Biochemist: The target is an OsmC family protein from Rikenellaceae: MTLKITISHTSNYEFEILDNKSLEALNPKELMLYAMAKCAGLTILSILKEHASSLTGLEIEVEGRLSTPTLMAESRFLHFTIIYRAECPKLKDQIIISRAINLAHDKYCGLVQMYRHIAPLMHETSIVSTDQEE

The starting binder is a nanobody: QVQLVESGGGLVQPGGSLRLSCAASGFTFGVYSMNWYRQVPGQGLEWVTSIYASGYIKYADSVKGRFTVSRDNPKSTVSLQMNSLKPEDTGVYYCMALYPLRGREEHWGQGTQVTVSS

Where do they meet?

Structural biologist: The nanobody's CDR loops cover target strands carrying Ser8, Glu16, Thr56 to Glu59 and Arg85 to Glu87, and reach nearby Asp19, Pro89 and Asp131. Every structure and effect on binding here is computed rather than measured. Numbering runs sequentially along each chain, without an antibody scheme.

Biochemist: What does Y99F in CDR3 do?

Structural biologist: It causes a large predicted loss. Binder Tyr99 hydrogen-bonds to target Ser8 and Glu59 and rests against that glutamate. Phenylalanine keeps the ring, yet the variant cannot be placed reliably, suggesting that the hydroxyl is an anchor.

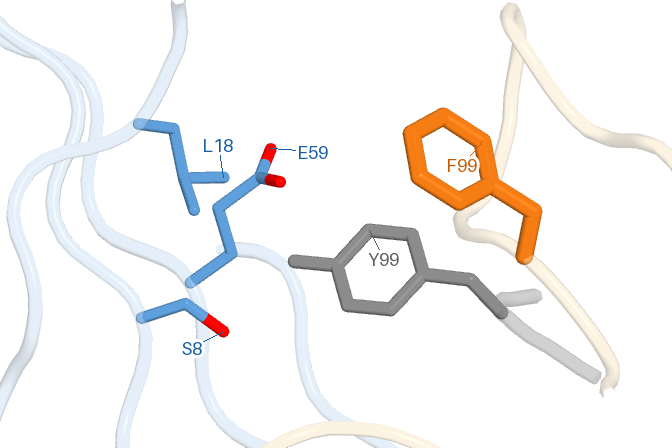
Y99F, laid onto the parent's pose, with the old side chain gray, the new one orange, and target Ser8, Leu18 and Glu59 blue. Here and below, any dashes link polar atoms that lie close in one sampled model; the discussion ignores those that don't recur across predictions.

Biochemist: And A53L in CDR2?

Structural biologist: Also a large predicted loss. Binder Ala53 only grazes target Thr10, Ser11 and Thr56, and with leucine no trustworthy complex emerges. There may be too little room for a bulky side chain.

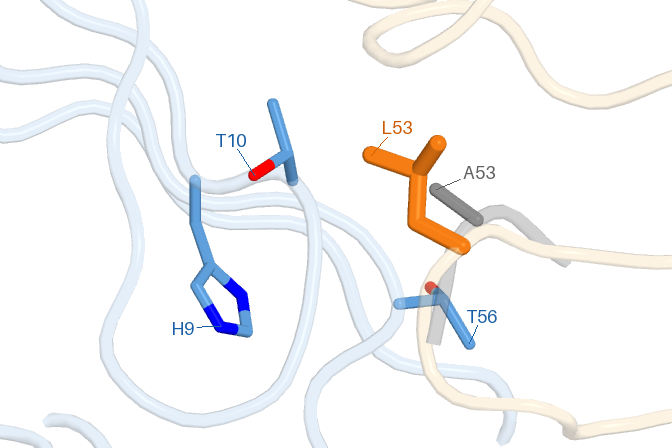
A53L beside target His9, Thr10 and Thr56.

Biochemist: What about L98I in CDR3?

Structural biologist: The predicted loss is large. Binder Leu98 has no consistent target contact, yet isoleucine leaves the docking uncertain. The contacts don't explain this, though branching next to the backbone might alter the loop's shape.

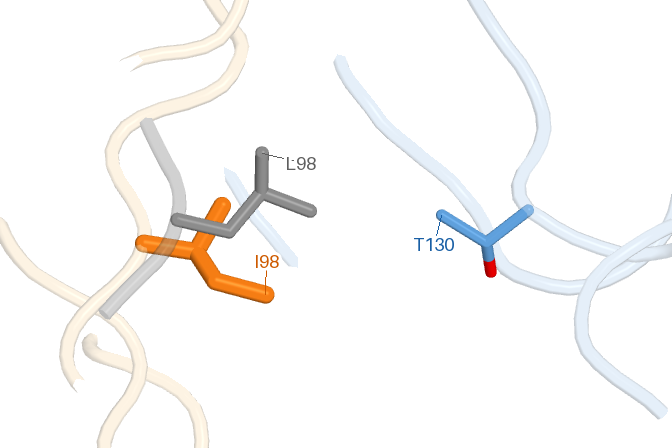
L98I with target Thr130.

Biochemist: How does V31Q in CDR1 fare?

Structural biologist: It brings a large predicted loss. Binder Val31 sits against target Ser8, while the glutamine variant has no dependable placement. A longer, polar side chain may fit poorly where compact valine lies.

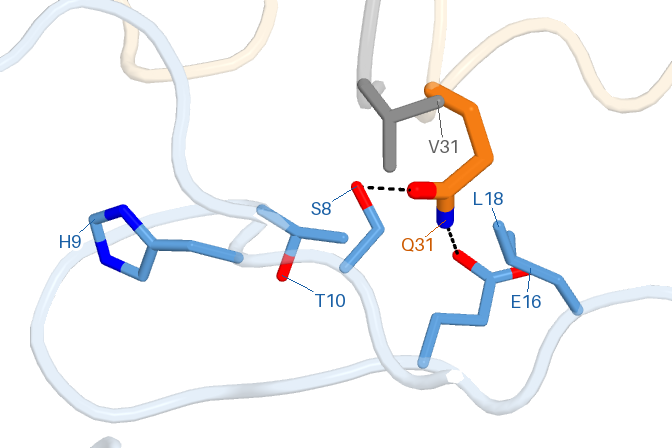
V31Q near target Ser8, Glu16 and Leu18.

Biochemist: And L98Q, back in CDR3?

Structural biologist: Again a large predicted loss. There is no steady target contact to lose, but the binding arrangement becomes uncertain. Since both a hydrophobic and a polar replacement suffer, binder Leu98 may support the loop through its particular shape.

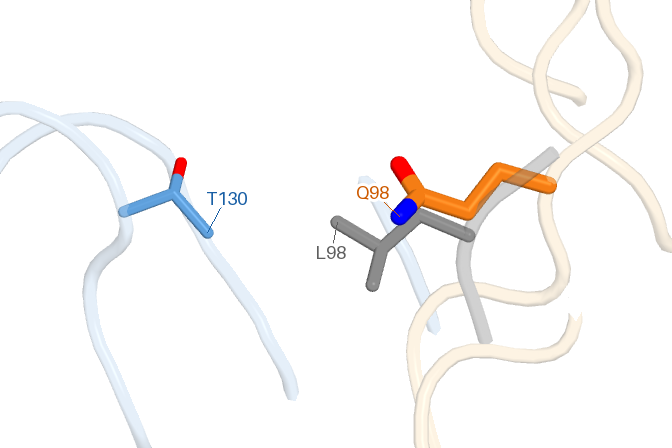
L98Q with target Thr130.

Biochemist: What happens with P100R in CDR3?

Structural biologist: It gives a predicted gain, and this variant becomes the parent sequence. Binder Pro100 touches target Glu87. Arginine keeps that contact, reaches target Thr130, and forms salt bridges with Glu87, Glu133 and Glu134. A long, positive side chain plausibly suits this acidic patch, even though binder Lys58 stops packing against target Asp131.

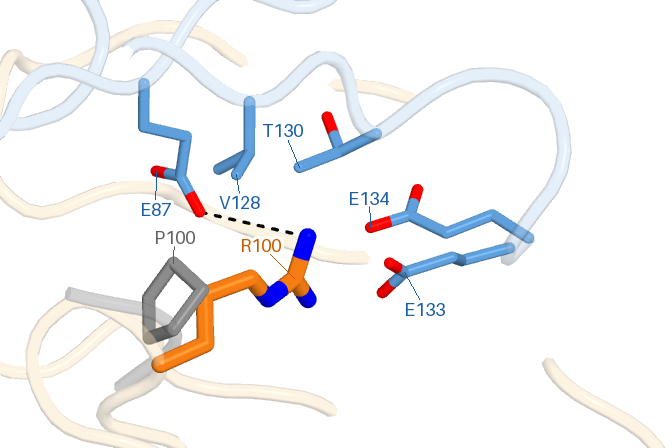
P100R among target Glu87, Thr130, Glu133 and Glu134.

Biochemist: What about S54P in CDR2?

Structural biologist: A predicted gain follows, so the edit joins P100R in the parent sequence. Binder Ser54 lies against target Thr56 and shares a backbone hydrogen bond with Thr10. Proline gives up that bond, keeps the Thr56 contact and adds target His9. The added packing and a stiffer loop may outweigh the missing bond.

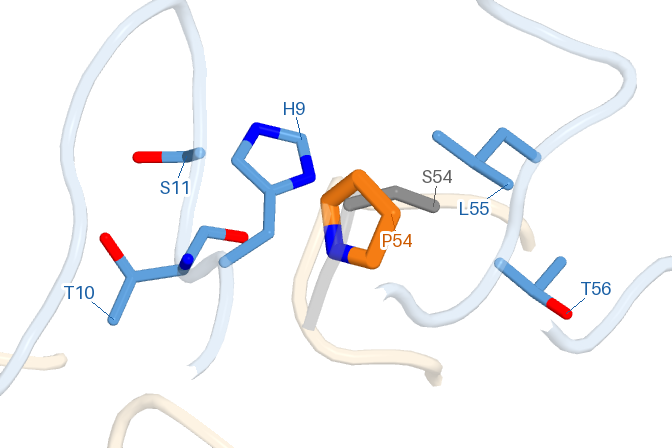
S54P near target His9, Thr10 and Thr56.

Biochemist: How does L101Y in CDR3 do?

Structural biologist: It produces a large predicted loss. Binder Leu101 nestles against two target strands, Gly57 to Glu59 and Arg85 to Glu87. With tyrosine there is no convincing placement, probably because the larger, rigid ring cannot fit the same space.

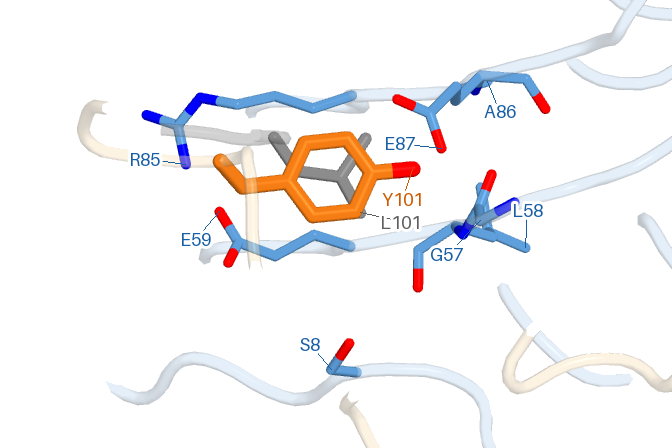
L101Y with target Gly57 to Glu59 and Arg85 to Glu87.

Biochemist: And G30S in CDR1?

Structural biologist: The prediction is essentially unchanged. Binder Gly30 brushes target His9 and Thr10, and serine settles more firmly against Thr10. That contact apparently adds little, and the parent sequence keeps glycine.

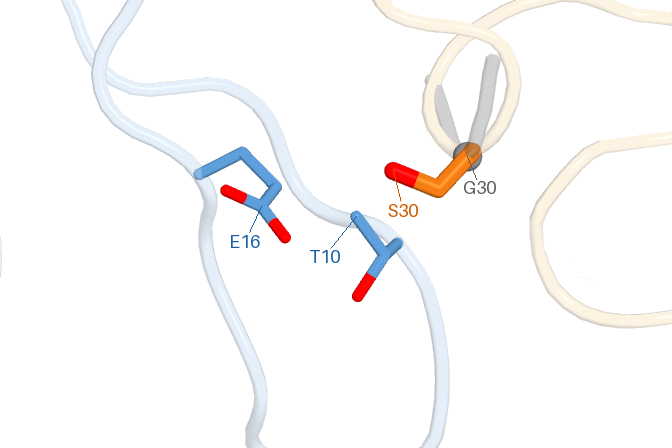
G30S beside target Thr10 and Glu16.

Biochemist: What does R102T in CDR3 do?

Structural biologist: The result is a large predicted loss. Binder Arg102 forms salt bridges with target Asp19 and Glu59 and lies against Glu59 and Arg85. Threonine hydrogen-bonds to those latter residues, but lacks the charge and reach for the bridges, which probably matter more.

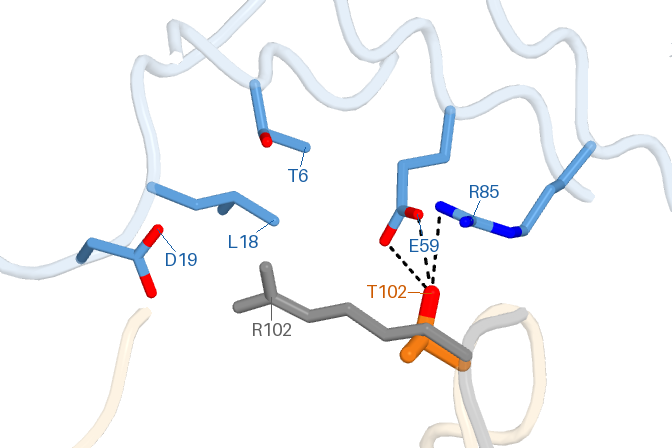
R102T with target Asp19, Glu59 and Arg85.

Biochemist: What about A53G in CDR2?

Structural biologist: It comes out about even in the prediction, so alanine stays. In this parent sequence, binder Ala53 rests on target Thr10. Glycine only skims target Thr10 and Ser11, and binder Arg100 loses its bridge to target Glu87. Taken with A53L, this suggests that smallness matters more here than the contact itself.

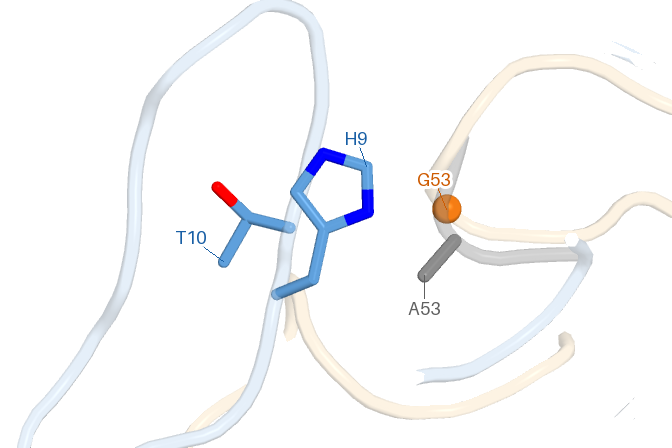
A53G beside target His9 and Thr10.

Biochemist: And R102Q in CDR3?

Structural biologist: That is a large predicted loss. Glutamine touches and hydrogen-bonds to target Arg85, but the bridges to target Asp19 and Glu59 disappear, and binder Tyr99 no longer packs against target Ser8. Both neutral replacements point to a need for arginine's positive charge and length.

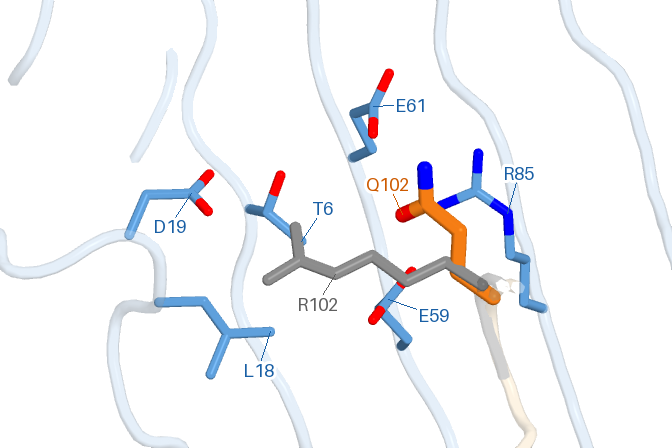
R102Q with target Asp19, Glu59 and Arg85.

Biochemist: How does Y99F fare in the current parent sequence?

Structural biologist: It remains a large predicted loss. Binder Tyr99 both packs against and hydrogen-bonds to target Ser8 and Glu59, and phenylalanine again leaves the complex unresolved. The retained edits apparently cannot compensate for the hydroxyl.

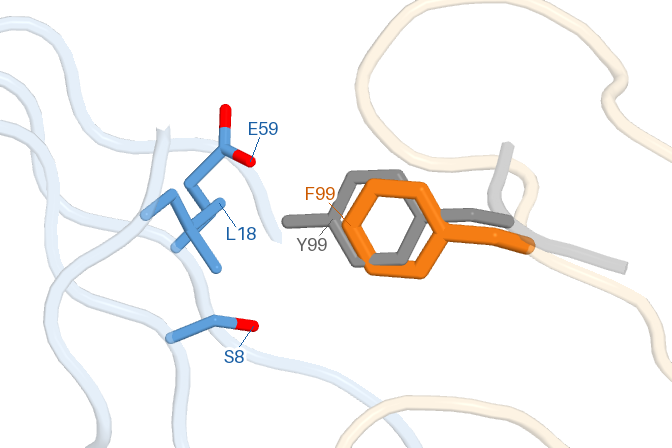
Y99F near target Ser8, Leu18 and Glu59.

Biochemist: What happens with S50K in CDR2?

Structural biologist: This is a predicted gain, carried into the parent sequence. Binder Ser50 has no regular target partner, whereas lysine reaches target Glu134 to form a salt bridge. Elsewhere, binder Tyr52 gains contact with target Pro89, binder Tyr99 loses its packing against target Ser8, and binder Arg100 loses both packing and bridge to target Glu87. The new charge pair is a likely cause, although the rearrangement could contribute.

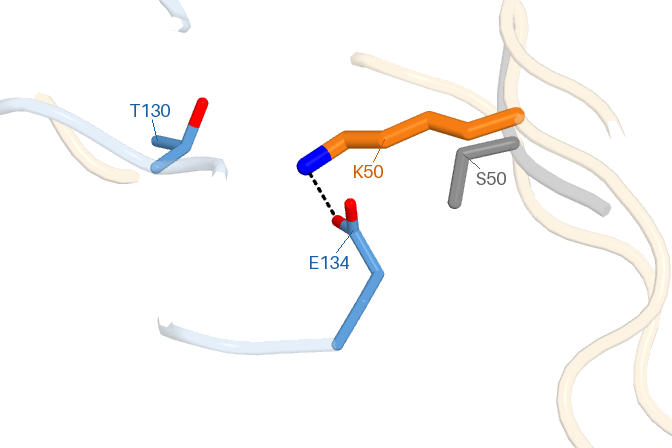
S50K with target Thr130 and Glu134.

Biochemist: And Y52D in CDR2?

Structural biologist: It gives a predicted loss. Binder Tyr52 lies against target Thr56, Glu87 and Pro89 and hydrogen-bonds to Thr130. Aspartate keeps only the Thr56 contact and puts a negative charge near Glu87, so lost packing and repulsion probably both hurt. Binder Arg100 regains target Glu87 and binder Tyr99 packs against target Ser8 again, but packing is lost between binder Pro54 and target His9, and between binder Arg100 and target Glu133.

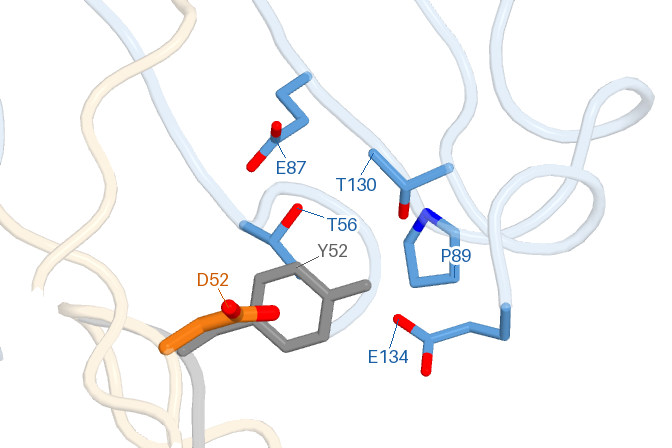
Y52D among target Thr56, Glu87, Pro89 and Thr130.

Biochemist: What does K50L in CDR2 do?

Structural biologist: It leads to a large predicted loss. Binder Lys50's bridge to target Glu134 goes, and leucine finds no lasting partner. Binder Tyr52 shifts from target Glu87 and Pro89 to His9, binder Gly30 gains a backbone hydrogen bond with target Ser11, and binder Val31 leaves target Glu16. Since serine and leucine both trail lysine, charge seems more useful here than bulk.

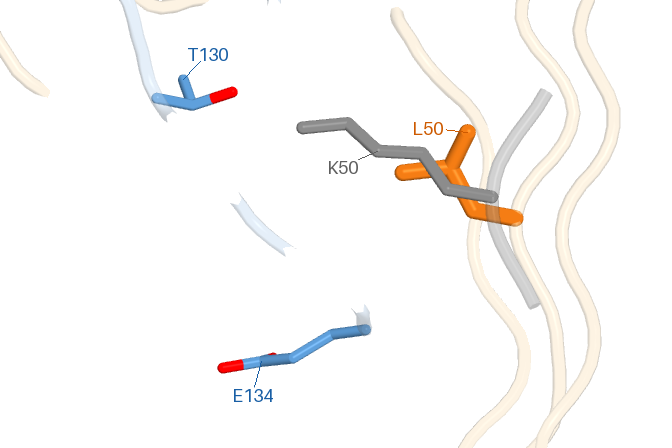
K50L with target Thr130 and Glu134.

Biochemist: Which design is best overall?

Structural biologist: The one combining S50K, S54P and P100R, which shows a large predicted gain over the start and a confidently modelled interface. Its sequence is: QVQLVESGGGLVQPGGSLRLSCAASGFTFGVYSMNWYRQVPGQGLEWVTKIYAPGYIKYADSVKGRFTVSRDNPKSTVSLQMNSLKPEDTGVYYCMALYRLRGREEHWGQGTQVTVSS

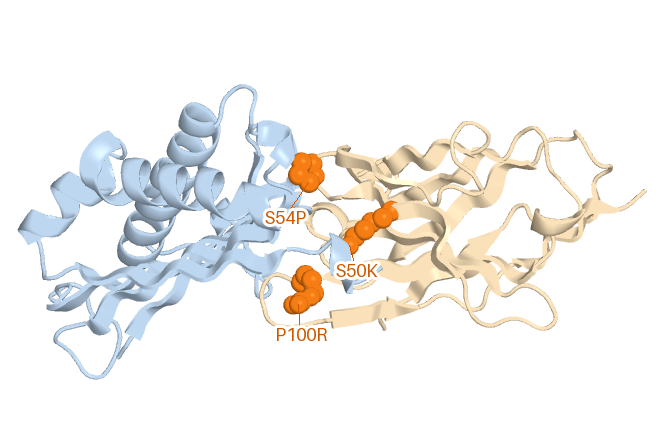
The whole final complex, with the target pale blue, the binder pale orange, and the S50K, S54P and P100R side chains as orange spheres.

Biochemist: So what does this target want from a binder?

Structural biologist: The predictions favor long, positive side chains facing its acidic residues. In the best design, binder Arg102 pairs with target Asp19 and Glu59, binder Arg100 and Arg104 with target Glu133, binder Lys50 with target Glu134, and binder Lys58 with target Asp131 and Glu134.

They also favor a closely fitted center. On the binder, that means Tyr99 with its hydroxyl toward target Ser8 and Glu59, Leu101 against the strands, and aromatic Tyr52 across target Thr56, Glu87 and Pro89. Around these, the preferred binder residues are compact Val31, alanine or glycine at 53, Pro54, and Leu98, which may act through loop shape.

The edits to avoid, by these predictions, are those that remove the positive charge at binder positions 50 or 102, put an acid at 52, strip the hydroxyl from 99, add bulk at 31, 53 or 101, or replace Leu98 just because it appears to have no target partner.